Biochemist: The target is a group-specific protein from Vagococcus, or possibly one domain of it: MLTQAKVAGTVILNQENGHKKFLVKKEHDHVEFVMTEVDANYTSLACILNEIRDEVHLNTTDMDLVELTNINVGNVKMPLFVFSLDEEKNNLSFEQEQFTWEEPSTLREVLQNFQISGVPYLS

The starting design is a 66-residue minibinder: MSEAMREFFKVIDENREKLEEALAKDPDLREQFEELIKSLKNPEVKRILEKLLVRFVARFLRLINQ

In silico complex, binder last:
């Protein structure tokens, strides 16, 4: 069976006190990175930016791309795009229950579910 | 063309052989580089790539100066 190309993303939220949180998608019993399918008409970067803008409702024009690495989700390899965003520039509340900001300590749980080829630079 | 892009292309052109060697040794690095080049062709995302380009250049120069 052909598998469709996929892309993953997360956002590092830089808080005023110097602490950082990161964007996750909540599932029933775990959290994961934001993920979407790659449309043949767009780059992986464009697809994940569109997902973050349109489904997560974050202001992508204020984001910076700070890391690009590869991850494995099950047997599917995909790029992981790590963005940064300053808390002061954005609405931090989600109307949708699917998305939340999590502490870096939660990252270990996410990494266990996403067999990462390299660890994203988080500082 | 931004300064970050100009510096990026200057560095990779000046170090082409070392770049090709590094990409041959590291498939993950090669895939990351190819995605970066593809994304640079999209004018709507050029601004958000600038920090990554600066970081890539710094990392690459450190790698080849070992």
């Amino acid at each position: 069976m052909l598998t469709q190309a996929k892309v993953a993303g997360t956002v590092i939220l830089n808080q005023e006190n110097g602490h950082k949180k990161f964007l996750v998608k909540k599932e029933h019993d775990h959290v994961e990175f934001v993920m979407t399918e790659v449309d043949a008409n767009y780059t992986s970067l464009a697809c994940i930016l569109n997902e973050i803008r349109d489904e997560v409702h974050l202001n992508t024009t204020d984001m910076d791309l700070v890391e690009l690495t590869n991850i494995n989700v099950g047997n599917v390899k995909m790029p992981l795009f790590v963005f940064s965003l300053d808390e002061e520039k954005n609405n931090l509340s989600f109307e949708q229950e699917q998305f939340t900001w999590e502490e870096p300590s939660t990252l270990r749980e996410v990494l266990q579910n996403f067999q990462i080829s390299g660890v994203p630079y988080l500082s | 063309m931004s300064e970050a892009m100009r510096e990026f292309f200057k560095v990779i052109d000046e170090n082409r052989e070392k770049l090709e060697e590094a990409l041959a040794k590291d498939p993950d690095l090669r895939e990351q580089f190819e995605e970066l080049i593809k994304s640079l062709k999209n004018p709507e995302v050029k601004r958000i790539l600038e920090k990554l380009l600066v970081r890539f250049v710094a990392r690459f120069l450190r790698l080849i100066n070992q």

Where does it sit?

Structural biologist: Its second and third helices lie against the target's strand from Asp64 to Asn70, nearby Lys77 and Phe81, and the helix bearing Ser44, Leu45 and Leu49. Every structure and outcome here is a computed prediction, not a laboratory measurement. Each design is compared with the baseline, the best one so far.

Biochemist: What does L36I do in helix 2?

Structural biologist: Predicted binding is improved, and it becomes the baseline. Neither leucine nor isoleucine touches the target steadily here, so the gain may be indirect. Elsewhere, binder Ile48 now rests against target Asp64 and Phe83, and binder Lys51 against target Val66.

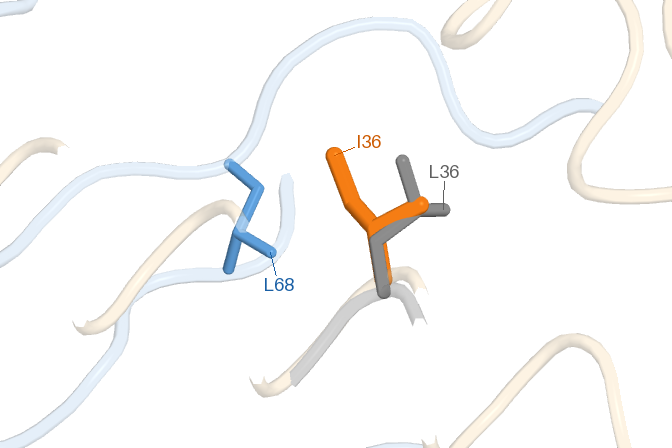
L36I near target Leu68, with the old side chain gray, the new one orange and target residues blue. These views use one predicted model apiece and draw its polar contacts as dashes; the text goes by what most predictions agree on, which may be fewer bonds.

Biochemist: And E31K, in the same helix?

Structural biologist: It is predicted to bind far worse. Binder Glu31 hydrogen-bonds to target Asn70 and forms a salt bridge with target Lys77. The variant has no reliable pose, plausibly because like charges now face each other.

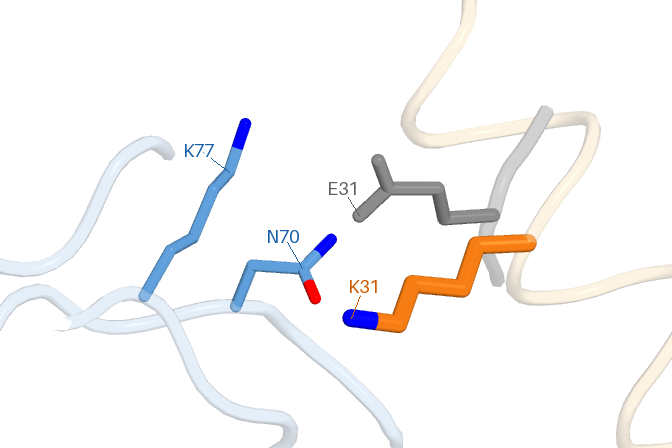
E31K beside target Asn70 and Lys77.

Biochemist: What about K51M in helix 3?

Structural biologist: Predicted binding is sharply reduced. Binder Lys51 lies against target Asp64 and Val66, pairing its charge with the aspartate. Methionine is similarly long but neutral, and the binder can no longer be placed confidently, suggesting that the charge matters.

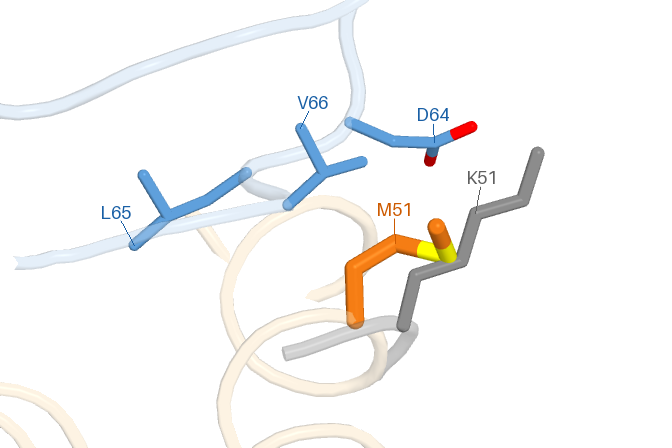
K51M laid onto the baseline's pose, with target Asp64, Leu65 and Val66.

Biochemist: How does D28S fare in helix 2?

Structural biologist: It is predicted to diminish binding. Binder Asp28 hydrogen-bonds to target Asn70 and pairs with target Lys77, whereas the shorter, neutral serine makes no lasting contact. Binder Arg59 also loses its salt bridge to target Glu67.

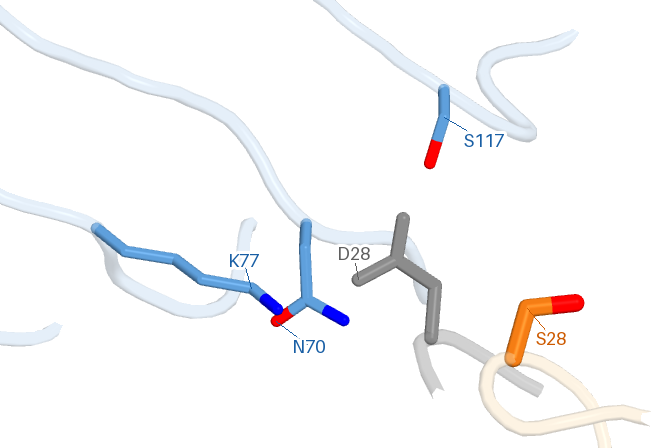
D28S with target Asn70, Lys77 and Ser117.

Biochemist: And E35K, further along that helix?

Structural biologist: Predicted binding is greatly reduced. Binder Glu35 hydrogen-bonds to the backbone of target Ser44 and Leu45 while leaning on target Leu68 and Phe81. Lysine's side chain cannot accept hydrogen bonds, which may be why no dependable pose emerges.

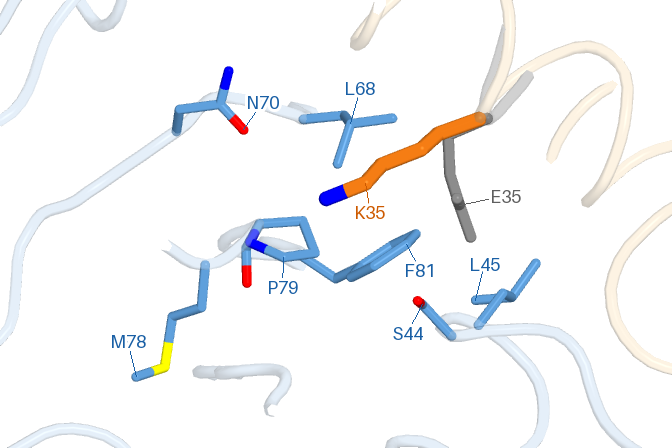
E35K laid onto the baseline's pose, with target Ser44, Leu45, Leu68 and Phe81.

Biochemist: What happens with R55H in helix 3?

Structural biologist: That design is predicted to bind worse. Histidine keeps the arginine's hydrogen bond to the backbone of target Val66, but loses the packing there and the salt bridge to target Glu67, probably because it is shorter and mostly neutral. Binder Arg59 lets go of that glutamate too.

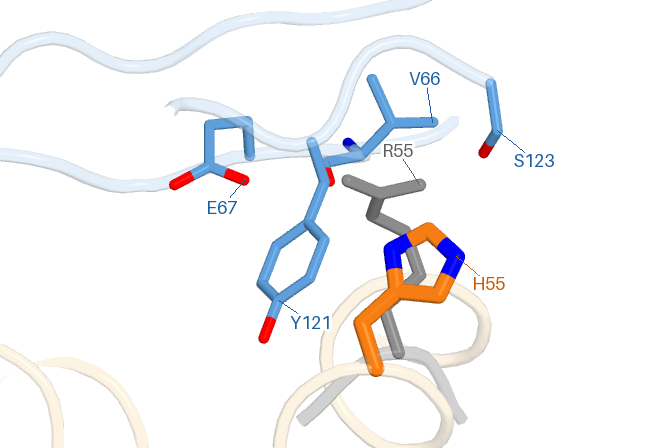
R55H with target Val66, Glu67 and Tyr121.

Biochemist: And L52N, a turn earlier?

Structural biologist: Predicted binding is reduced. Binder Leu52 nestles against target Leu65, Glu67 and Leu68. Asparagine is similar in size but polar, and likely suits those leucines poorly, though its pose is too uncertain to read.

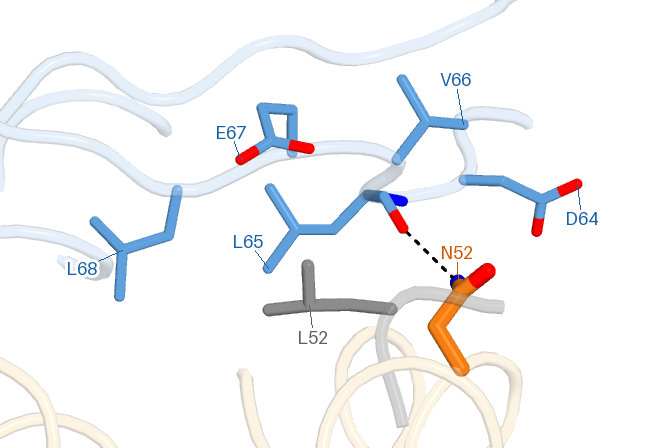
L52N beside target residues Asp64 to Leu68.

Biochemist: How about L52S?

Structural biologist: It is also predicted to bind worse than the baseline. Serine touches target Leu65 and hydrogen-bonds to its backbone, but misses target Glu67 and Leu68. The pose shifts, and although new contacts form, binder Gln32 and Arg47 lose their bonds to the target backbone. Leucine's nonpolar bulk seems to help seat the helix.

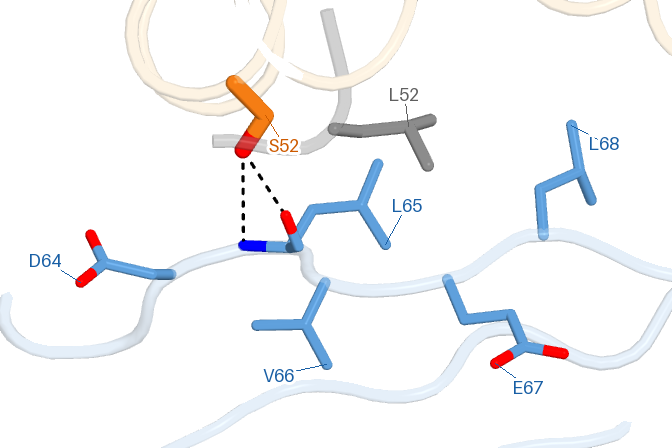
L52S beside target residues Asp64 to Leu68.

Biochemist: What does A22I do in helix 1?

Structural biologist: It is predicted to boost binding, and joins L36I in the baseline. Neither residue has a steady partner on the target, so the contacts don't explain the gain.

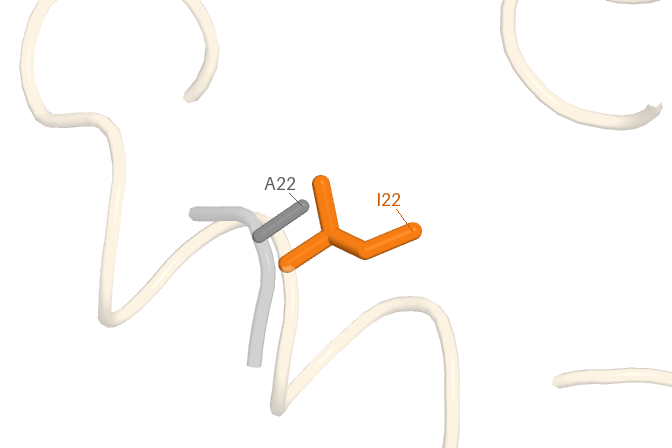
A22I, with no target residue near enough to draw.

Biochemist: Back in helix 2, what about E35N?

Structural biologist: The design is predicted to bind much worse, and has no trustworthy pose. Asparagine can accept hydrogen bonds, but probably lacks the reach and charge with which glutamate engages the backbone of target Ser44 and Leu45.

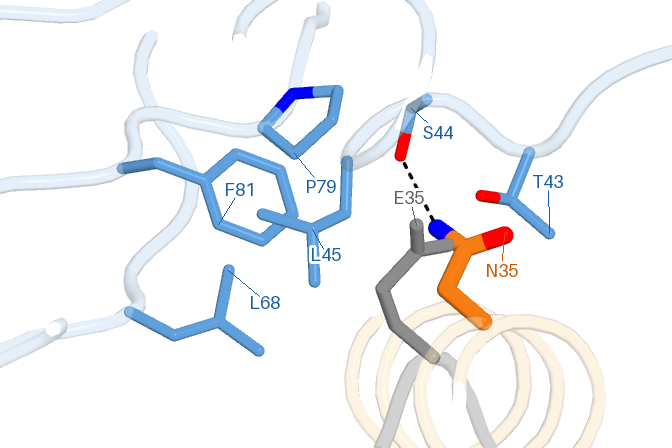
E35N with target Ser44, Leu45, Leu68 and Phe81.

Biochemist: And nearby Q32M?

Structural biologist: Predicted binding is essentially unchanged, so glutamine stays. Binder Gln32 touches target Leu68 and hydrogen-bonds to its backbone. Methionine trades that bond for added contact with target Thr69 and Asn70, while binder Lys51 slips off target Val66. The exchange appears roughly even.

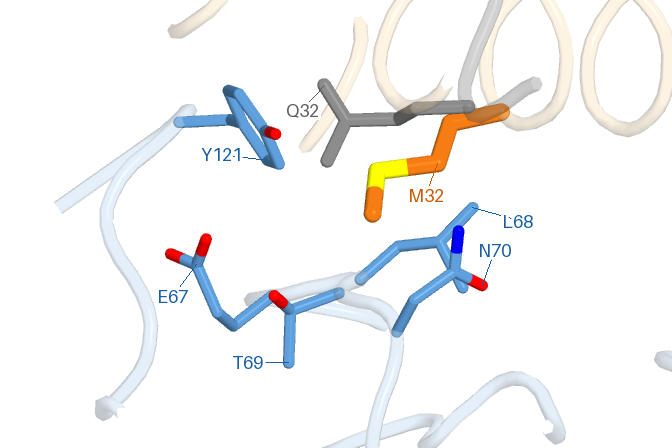
Q32M with target Leu68, Thr69 and Asn70.

Biochemist: What comes of E35Y?

Structural biologist: Predicted binding falls steeply. Tyrosine still lies against target Leu68 and Phe81 and bonds to the backbone of target Leu45, but the bond to target Ser44 is gone. Together with lysine and asparagine, this suggests that the spot favors a carboxylate, as backbone amides near the start of a helix often do.

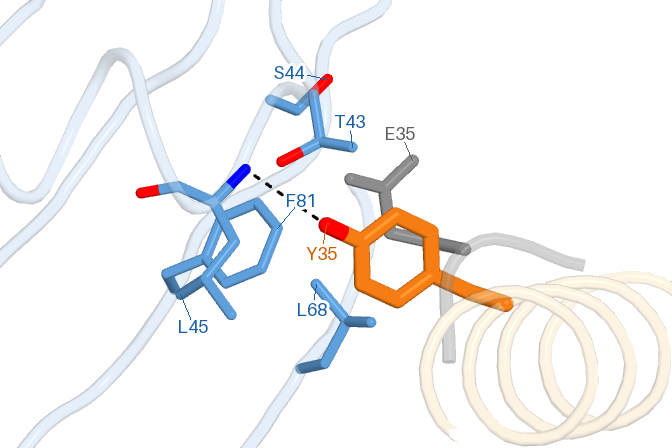
E35Y with target Ser44, Leu45, Leu68 and Phe81.

Biochemist: And D28N?

Structural biologist: It is predicted to bind worse. Asparagine only grazes target Asn70, without aspartate's hydrogen bond there or its salt bridge to target Lys77. Binder Glu35 also loses its bond to target Leu45. Since serine is neutral too, missing charge is the likely common cause.

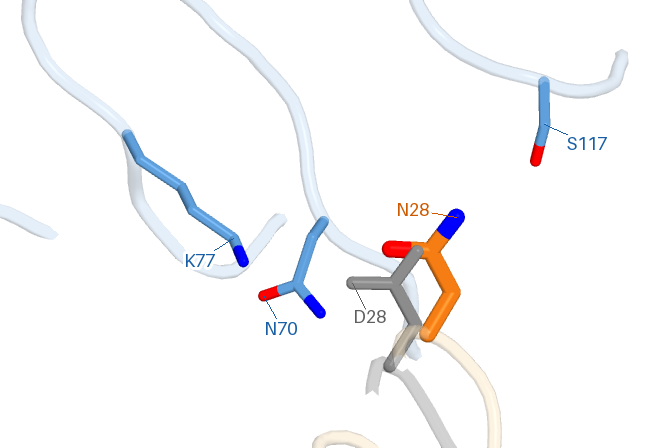
D28N with target Asn70, Lys77 and Ser117.

Biochemist: How does K38Q fare, later in helix 2?

Structural biologist: Predicted binding is about the same, and the baseline stands. Lysine and glutamine both merely brush target Thr43, so this charge seems to contribute little.

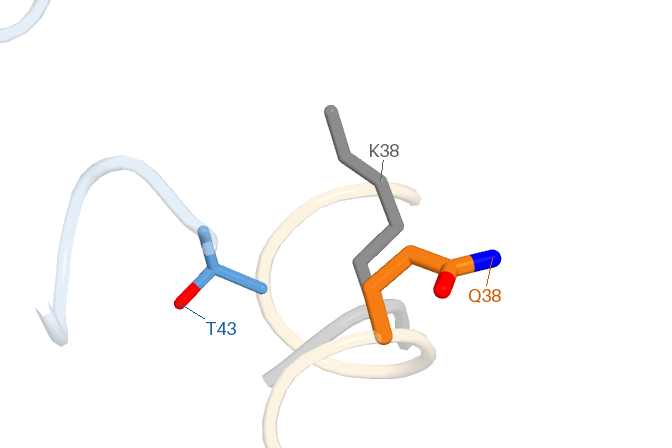
K38Q near target Thr43.

Biochemist: What about V45H in helix 3?

Structural biologist: Predicted binding is greatly improved, and the mutation enters the baseline. Binder Val45 sits against target Leu45 and Leu49. Histidine keeps both and also reaches target Ala46, so its larger, flat ring may cover this helix more fully.

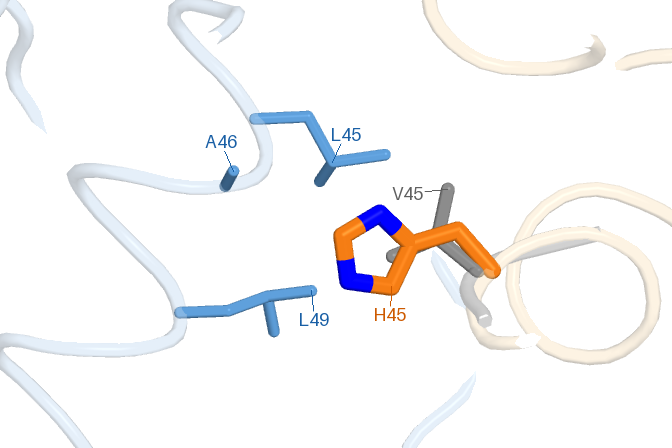
V45H with target Leu45, Ala46 and Leu49.

Biochemist: And R47K, close by?

Structural biologist: It leaves predicted binding about level, so arginine remains. Binder Arg47 hydrogen-bonds to the backbone of target Thr61 and Met63 and pairs with target Asp64, while lysine only skims that aspartate. The contacts don't explain why losing so much costs so little.

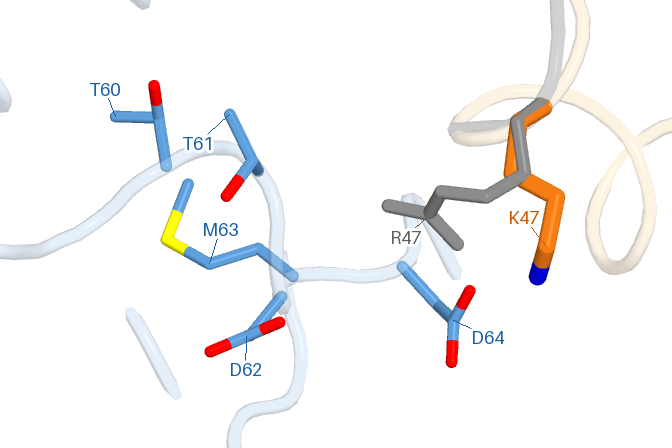
R47K beside target residues Thr60 to Asp64.

Biochemist: What does I36W do in helix 2?

Structural biologist: It is predicted to diminish binding severely. Binder Ile36 hardly reaches target Leu68, while tryptophan presses against it. However, binder Glu35 loses that leucine, and binder Glu31 loses target Asn70 and Lys77. The bulky ring may gain its contact by displacing its neighbors.

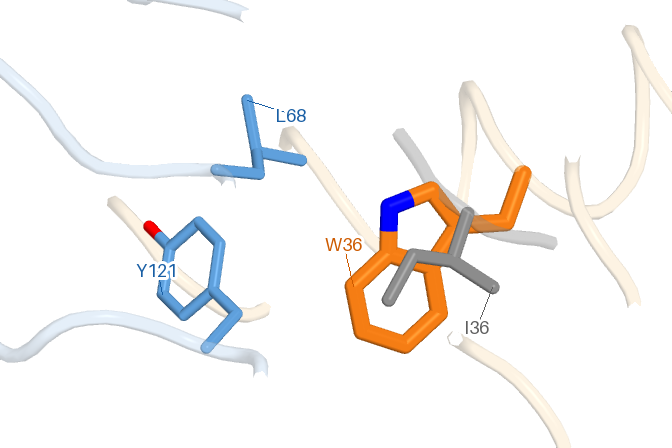
I36W with target Leu68 and Tyr121.

Biochemist: And R55M in helix 3?

Structural biologist: This design is predicted to bind far worse. Methionine lies along target Leu65, Val66 and Glu67, but makes neither arginine's backbone hydrogen bond nor its salt bridge. Binder Glu31 again loses its partners. Histidine keeps the hydrogen bond and costs less against its own baseline, hinting that both polar interactions count.

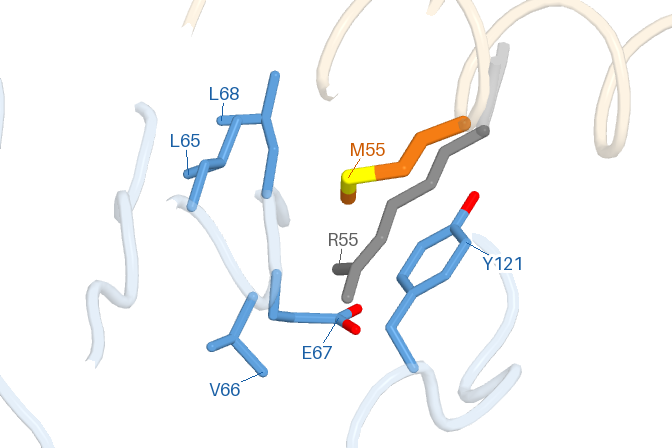
R55M, with the old binder laid onto the new pose, beside target Leu65, Val66 and Glu67.

Biochemist: What about H45S?

Structural biologist: Predicted binding is strongly reduced. Binder His45 spans target Leu45, Ala46 and Leu49, whereas serine scarcely meets the first of these, and binder Ser39 loses its contact with that leucine. Taken with valine, this points to surface coverage, more than polarity, as histidine's advantage.

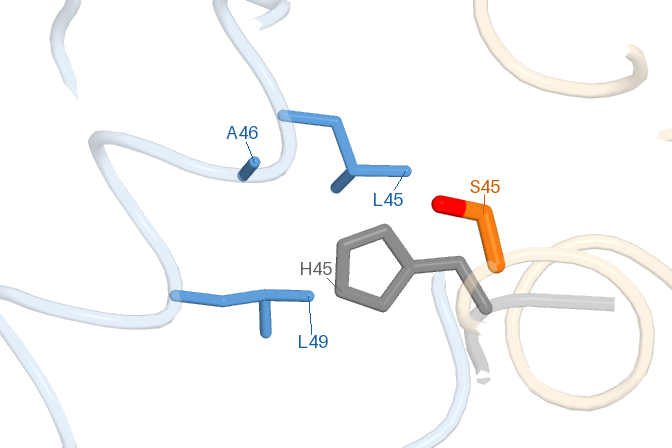
H45S with target Leu45, Ala46 and Leu49.

Biochemist: Which design ranks highest overall?

Structural biologist: A22I/L36I/V45H, which has a confidently modelled interface and is predicted to bind far better than the start: MSEAMREFFKVIDENREKLEEILAKDPDLREQFEEIIKSLKNPEHKRILEKLLVRFVARFLRLINQ

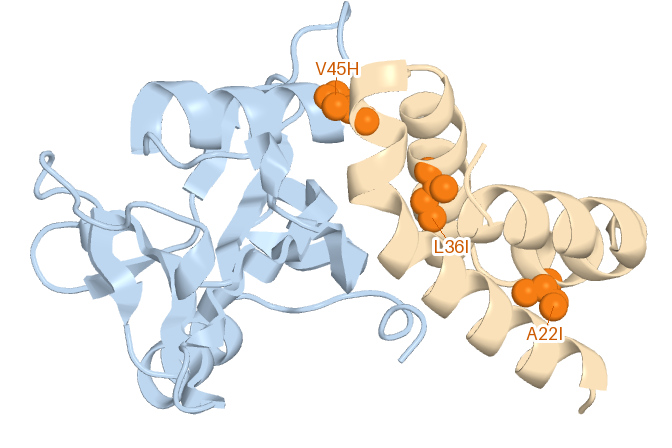
The final complex, with the target pale blue, the binder pale orange and the A22I/L36I/V45H side chains as orange spheres.

Biochemist: So what does this target want from a binder?

Structural biologist: On binder helix 2, the predictions favor acidic side chains: Asp28 and Glu31 facing target Asn70 and Lys77, and binder Glu35 reaching the backbone of target Ser44 and Leu45. On helix 3 they favor long basic ones, with binder Lys51 and Arg55 meeting target Asp64 and Glu67. For packing, they prefer binder Leu52 on the target strand and binder His45 across the target helix. Isoleucine is favored at binder positions 22 and 36 despite little or no direct contact, while positions 32, 38 and 47 tolerate the mutations tried.

They disfavor neutralizing or reversing those key charges, serine at binder position 45, small polar residues at 52 and tryptophan at 36. At binder positions 35 and 55, extra packing is not predicted to make up for lost polar contacts.